The target is a DUF1330 domain-containing protein from Stappiaceae: MKKGYIVARVQIHDPEGFKTYLDIGLPSLDRFGGRSLVLGGQYTTFEGQERERHVVIEFDSYQTALDCYNSPEYQAAAEIRKRYAETDLVVVEGT

The starting binder is a nanobody (VHH) of 116 residues: QVQLQESGGGLVQAGGSLRLSCVASGRSISDYSTVWFRQAPGKERKFVAAIYKTYADYAESVKGRFTISRDNAKNTVHLQMNSLKPEDTAVYYCHSRDWFLGEEYWGKGTQVTVSS

Modelled complex:
């Protein structure tokens, strides 16, 4: 079964506010079985705009990742995230 | 070092109740989400309930029957399981994750068996 992914690059303006987003969003990620493969690890930016945090969350399928992102609970958390961080975020199917 | 220890499992008749506990050491539960998962033999581990601060969430299959709560003074999360069904039979795991730093901790699990 092909997996699904949330892939994000984040620039944090307010670390305390960003932590609030994480705290509110955590039940949604756990509820949908999200597994972190990359979560703010060491990075080197070779091309494109620099971002300070990189995230890859794996789900059992593309649709599961979409359902998580679109869930009311995650969307409420995402509104908080957008106030305190700039994010490039995509849901994508793996191989 | 963060450690999670579950307790409160056992054998109970259908319709009965059990109260599970997850005691954390090495970190305060007030700063992190705590999640209960369960795994029936030969099945994948499934989400049951989660708590963070005032937020609680439940799998649809347990809503209205299970209640998650916490006692910050004892650094303990509880799962009250009422109206138990044979389908609730599983090993129940306590889980804590730091979504910022990526640290992840699991308890060893406690067996819950619900007989007809």
């Amino acid at each position: 079964m092909k997996k699904g992914y949330i892939v994000a690059r984040v620039q944090i303006h307010d670390p305390e506010g960003f932590k609030t987003y994480l705290d509110i969003g955590l039940p949604s990620l756990d509820r949908f079985g999200g597994r972190s493969l990359v979560l703010g690890g060491q990075y080197t930016t070779f091309e494109g705009q620099e971002r300070e945090r990189h995230v890859v969350i794996e789900f059992d399928s593309y649709q599961t990742a979409l359902d998580c992102y679109n869930s009311p609970e995650y969307q409420a958390a995402a509104e908080i995230r957008k106030r305190y961080a700039e994010t490039d975020l995509v849901v994508v199917e793996g191989t | 070092q963060v450690q999670l220890q579950e307790s409160g499992g056992g054998l109970v008749q259908a319709g009965g109740s059990l109260r599970l506990s997850c005691v954390a050491s090495g970190r305060s539960i007030s700063d992190y989400s705590t999640v209960w998962f369960r795994q029936a033999p030969g099945k994948e581990r499934k989400f049951v309930a989660a708590i963070y601060k005032t937020y609680a969430d439940y799998a649809e299959s347990v809503k209205g029957r299970f209640t998650i709560s916490r006692d910050n003074a004892k650094n303990t999360v509880h799962l009250q399981m009422n109206s138990l069904k044979p389908e609730d039979t599983a090993v129940y795991y306590c889980h804590s994750r730091d979504w910022f730093l990526g640290e992840e901790y699991w308890g060893k699990g406690t067996q819950v068996t619900v007989s007809s």

The site centres on a helical stretch of the target from K19 to R31, where nonpolar I24, L26, P27 and L29 lie among charged D23, D30 and R31. It also takes in G34 in a loop, E73 in another helix, and the strand residues R35, S36, L39 and I57. Numbering is sequential along each chain and follows no antibody scheme. All structures and binding effects here come from computational prediction, not measurement.

Candidate 1 makes the CDR2 mutations Y52V and Y55R in the starting binder, which has no reliable placement on the target and so no contacts to assign. Predicted affinity is lower, and the start remains the running best. The candidate cannot be placed reliably either, so it is unclear whether the lost rings or the added positive charge matter more.

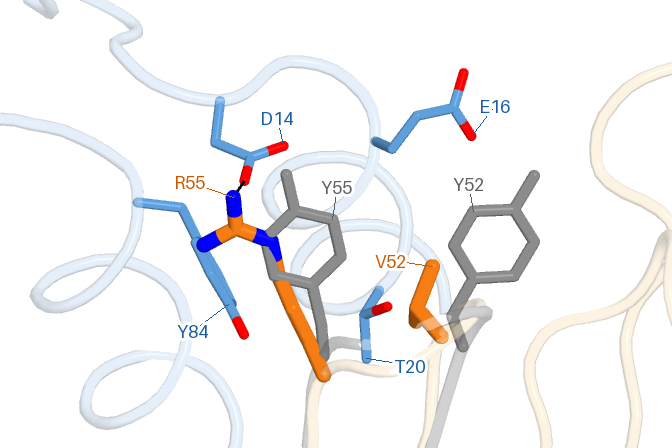
Binder mutations Y52V and Y55R near target D14, E16, T20 and Y84, with the old binder laid onto the new pose (old side chains gray, new ones orange, target residues blue). The close-ups each come from a single predicted structure, whose polar contacts are dashed; the text counts only contacts that most of the models share.

Candidate 2 exchanges two neighbouring CDR3 side chains through F100L and L101F. Predicted affinity is about the same, and the swap is not kept. The pose remains uncertain, though the loop's unchanged hydrophobic content may explain why so little happens.

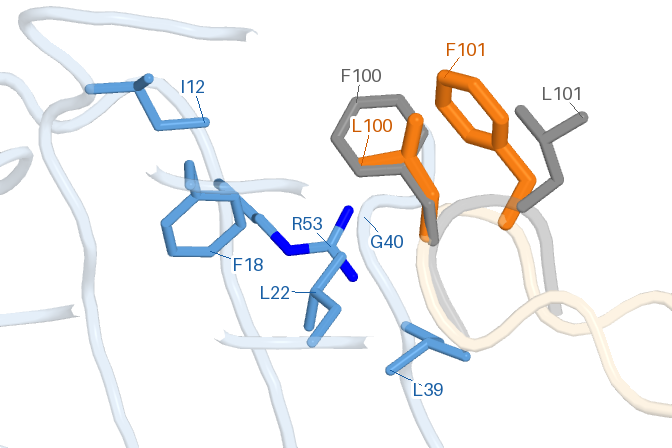
F100L and L101F, with target I12, F18, L22, L39, G40 and R53.

Candidate 3 adds an acid to CDR1 with S33E and shrinks a CDR3 aromatic with W99Y. The pair is predicted to impair binding and is dropped. Without a trustworthy pose before or after, no contact can account for the loss.

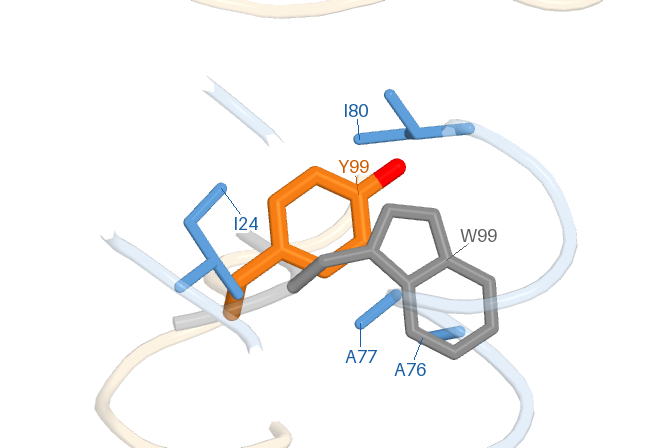
W99Y near target I24, A76, A77 and I80, with the old binder laid onto the new pose.

Candidate 4 removes opposite charges, through D57G in CDR2 and R97Y in CDR3. It is predicted to bind more weakly than the start. Its placement is again unresolved, and either charge could be the one that is missed.

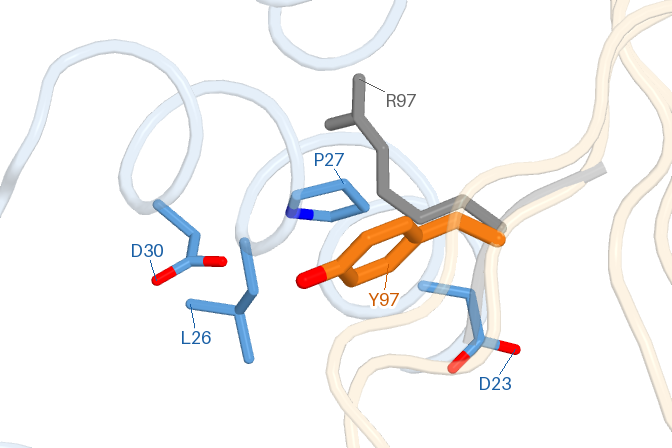
R97Y near target D23, L26, P27 and D30, with the old binder overlaid on the new pose.

Candidate 5 reverses a CDR2 charge with D57R and trades an indole for a phenyl ring with W99F. Predicted affinity is lower, and no dependable pose emerges. Phenylalanine offers less surface than tryptophan and its ring lacks a hydrogen-bond donor, but that cannot be separated from the charge reversal.

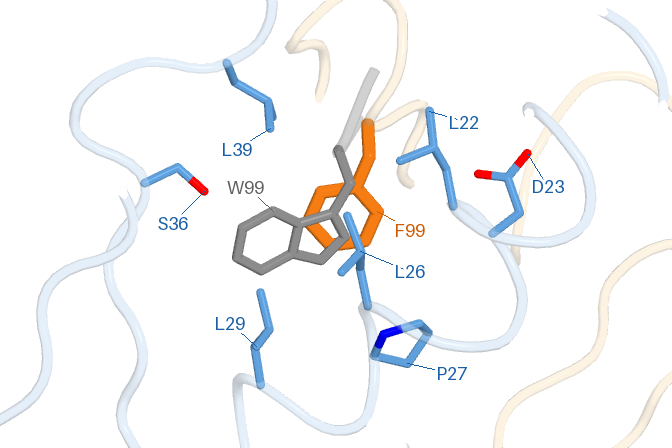
W99F, with target L22, D23, L26, P27, L29, S36 and L39.

Candidate 6 puts neutral polar side chains in place of charged ones, with D57S and R97Q. This is predicted to impair binding, and the pose stays undetermined. Together with candidate 4, it suggests that at least one of these binder positions benefits from its original charged residue.

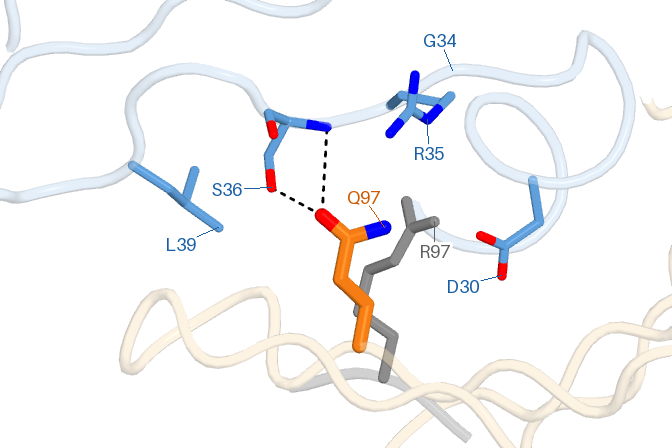
R97Q, with target D30, G34, R35, S36 and L39.

Candidate 7 enlarges one CDR3 side chain with F100W and makes its neighbour small and polar with L101S. Predicted affinity is higher, and this becomes the running best, with both mutations carried forward. The binder now has a credible pose. Its W100 lies against target I12, F18, L22 and R53 and forms a backbone hydrogen bond to that arginine, while its S101 only grazes target L39. The broad indole plausibly suits this largely nonpolar patch, although removing the leucine may also help.

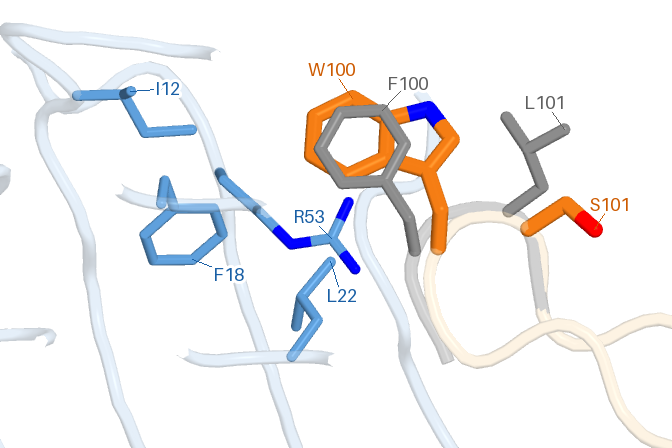
F100W and L101S, with target I12, F18, L22 and R53.

Candidate 8 combines S33M with W100K. In the running best, binder S33 rests on target L26, and W100 covers target I12, F18, L22 and R53. The candidate is predicted to bind far more weakly and is discarded. It has no reliable pose. Lysine is probably a poor match for nonpolar residues beside an arginine, and methionine may crowd the target helix.

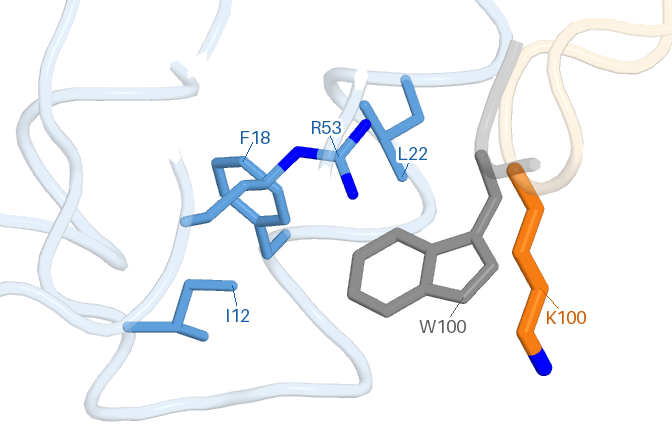
W100K, with target I12, F18, L22 and R53.

Candidate 9 moves an arginine along CDR3 through R97S and W100R. Binder R97 forms a salt bridge with target D30, while W100 sits on the patch around target F18. Predicted affinity is lower, and the placement becomes uncertain. The loop keeps its net charge, so the likely cost is the lost salt bridge, the lost aromatic surface or both.

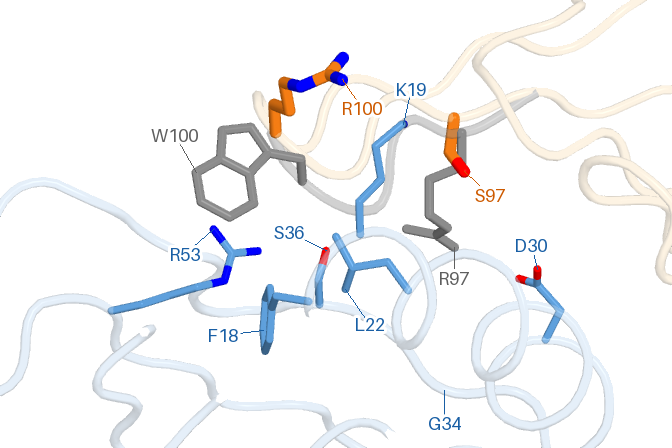
R97S and W100R laid onto the earlier pose, with target F18, L22, D30, G34 and R53.

Candidate 10 carries Y55F and W100E. Binder Y55 leans on target I24 and loses only its hydroxyl, while an acid replaces the indole next to target F18, L22 and R53. The pair is predicted to impair binding severely, and no convincing pose remains. Glutamate could in principle pair with target R53, but candidates 8 to 10 suggest that neither charge suits binder position 100. Each has a second mutation, so this remains an inference.

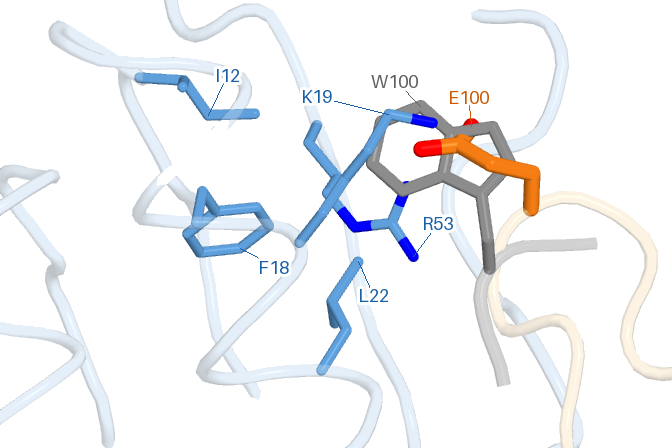
W100E, with target I12, F18, K19, L22 and R53.

Candidate 11 changes two threonines, with T34S in CDR1 and T54V in CDR2. Neither has a persistent contact with the target. Predicted affinity is much higher, and both mutations pass into the new running best.

The new residues make no lasting contact either, but the interface changes around them. Binder A50 now meets target D30, and binder D57 gains packing and a hydrogen bond with target S28. In CDR3, W99 gives up a backbone hydrogen bond to target R53, and W100 leaves target I12 and F18 and now rests on L39. The mutations may act indirectly, by altering how the loops settle against the helix. Their own contacts do not explain the gain, and neither can be credited alone.

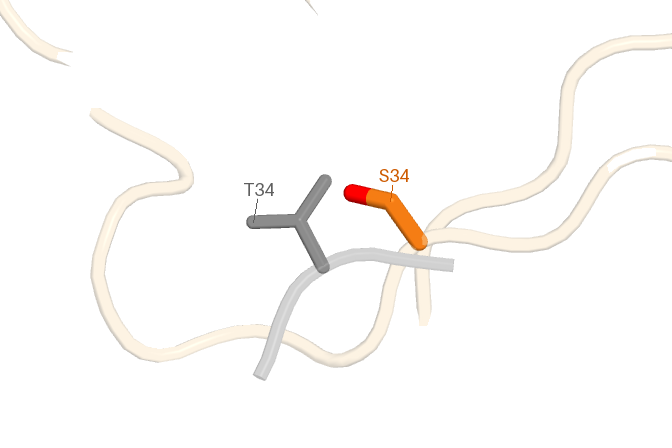
T34S in the binder, with no target residue close enough to be drawn.

Candidate 12 trims two aromatics with Y52F and W100F. Binder Y52 lies across target D23, L26 and P27, and W100 touches target L39. It is predicted to bind far more weakly than the running best and can no longer be placed with confidence. A phenyl ring is apparently not enough at one or both positions, which may depend on the tyrosine hydroxyl or the larger indole.

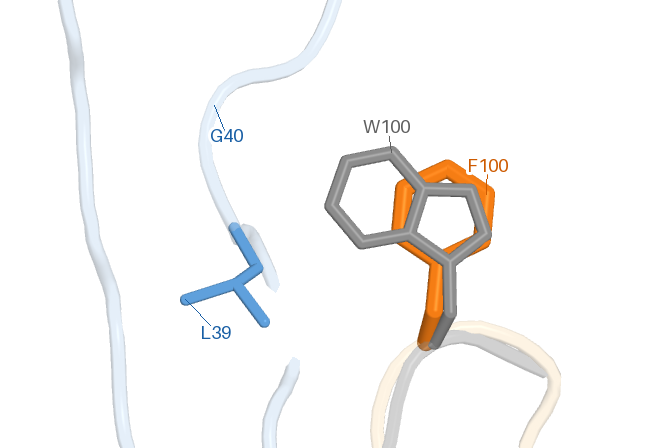
W100F laid onto the earlier pose, with target L39 and G40.

Candidate 13 introduces Y55D and R97P. Binder Y55 contacts target D23 and I24, while R97 pairs with target D30 and hydrogen-bonds to the backbone of target G34. Predicted affinity is much lower. Binder D55 holds no stable contact, P97 only brushes target D30, and the pose shifts. Binder S33 and V35 lose their contacts with target D30, and binder A50 leaves target P27. Binder W99 and W100 return to target R53 and I12, and binder E44 approaches the like-charged target D60. Proline cannot replace the arginine's polar bonds and may distort CDR3, while an aspartate near target D23 probably meets repulsion.

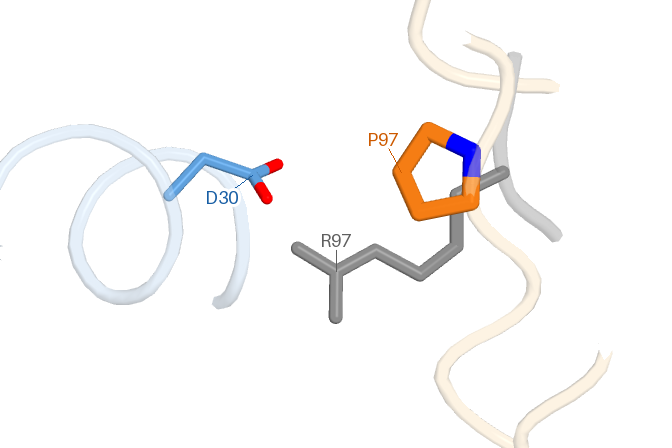
R97P beside target D30, with the old binder laid onto the new pose.

Candidate 14 enlarges two CDR2 residues with I51Y and D57E. Binder I51 barely reaches target P27. Binder D57 fits against target P27, S28 and the like-charged E73, with a hydrogen bond to S28 and a salt bridge to target R31. The mutations are predicted to impair binding greatly. Y51 finds no consistent contact, and E57 keeps the salt bridge but loses target S28. The salt bridge from binder K63 to target E73 also goes, as do the contacts of binder A50 with target D30 and binder Y55 with target D23. The shorter acid may be needed to engage S28 and R31 together, though the bulky tyrosine could equally be disturbing the loop.

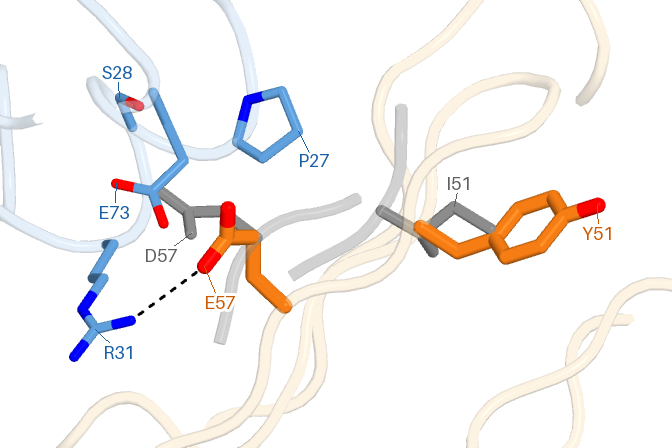
I51Y and D57E, with target P27, S28, R31 and E73.

Candidate 15 pairs Y32L with K53S. Binder Y32 has no regular partner on the target, whereas K53 forms a salt bridge with target D23 close to the like-charged target K19. Predicted affinity is lower. S53 hydrogen-bonds to the backbone of target D23, but the pose shifts, taking binder A50 off target P27 and D30 and binder Y55 off D23. The salt bridge may be worth more than relief from repulsion, or Y32 may support the loops. As in candidates 13 and 14, binder W100 regains target I12, so that contact alone is no sign of a better design.

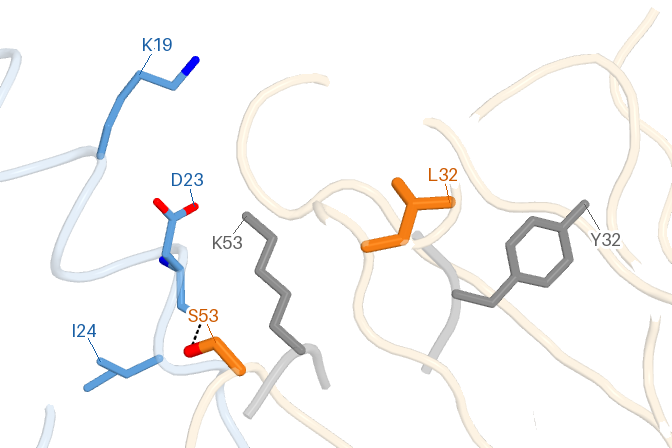
Y32L and K53S, with target K19, D23 and I24.

Candidate 16 applies V35P and R97L. Both original residues engage target D30, V35 through packing and R97 through its salt bridge, and R97 also bonds to the backbone of target G34. The candidate is predicted to bind far more weakly and is not kept. No dependable pose remains. Leucine offers the aspartate no polar partner, and proline may disrupt the binder's backbone beside it.

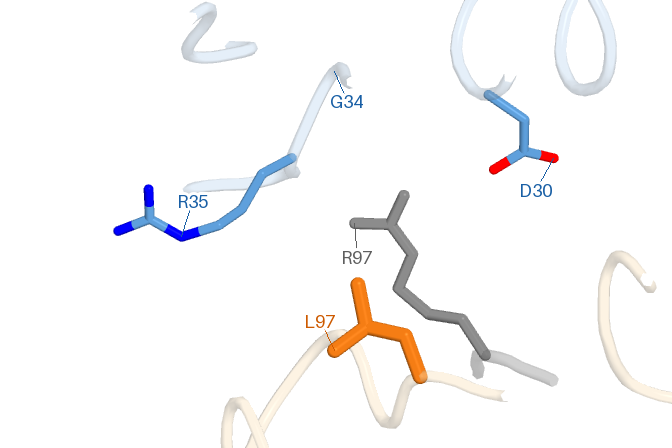
R97L laid onto the earlier pose, with target D30, G34 and R35.

The overall best is candidate 11, which carries T34S, T54V, F100W and L101S. Its predicted affinity is much higher than that of the start, and its interface is modelled with moderate confidence.

Its sequence is: QVQLQESGGGLVQAGGSLRLSCVASGRSISDYSSVWFRQAPGKERKFVAAIYKVYADYAESVKGRFTISRDNAKNTVHLQMNSLKPEDTAVYYCHSRDWWSGEEYWGKGTQVTVSS

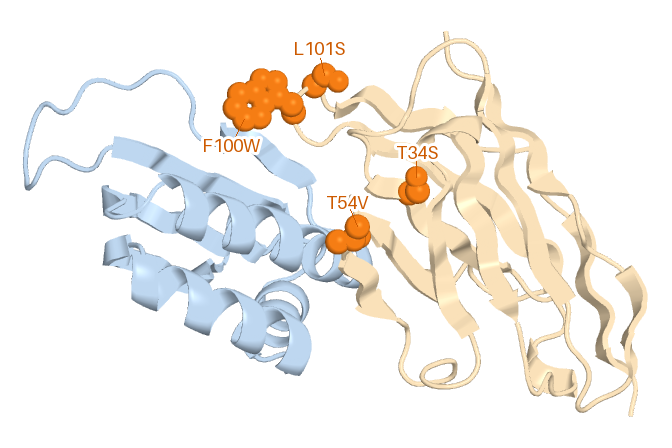
The whole final complex, with the target pale blue, the binder pale orange and the side chains that differ from the start as orange spheres.

The predictions favor a binder that surrounds target D30. Binder R97 supplies a salt bridge, S33 and W99 supply hydrogen bonds, and V35, F47 and A50 provide nonpolar packing. Complementary charges flank this centre: binder K53 meets target D23, binder D57 and E60 meet target R31, and binder K63 meets target E73. At binder position 57, a short acid that also reaches target S28 appears preferable.

Aromatic side chains carry much of the remaining interface. Binder Y52 and Y55 cover the helix between target D23 and P27, W99 spans from target L26 and L29 to R35, S36 and I57, and W100 rests on target L39. The favored background pairs W100 with a small polar S101, and S34 with V54, which seem to help without steady contact of their own.

Because the mutations come in pairs, warnings about single positions are inferences. Within that limit, the predictions favor keeping the binder's charges at 53, 57 and 97, its tyrosines at 52 and 55, and its tryptophans at 99 and 100. They argue against a charge at 55 or 100, added bulk at 33 or 51, and proline at 35 or 97.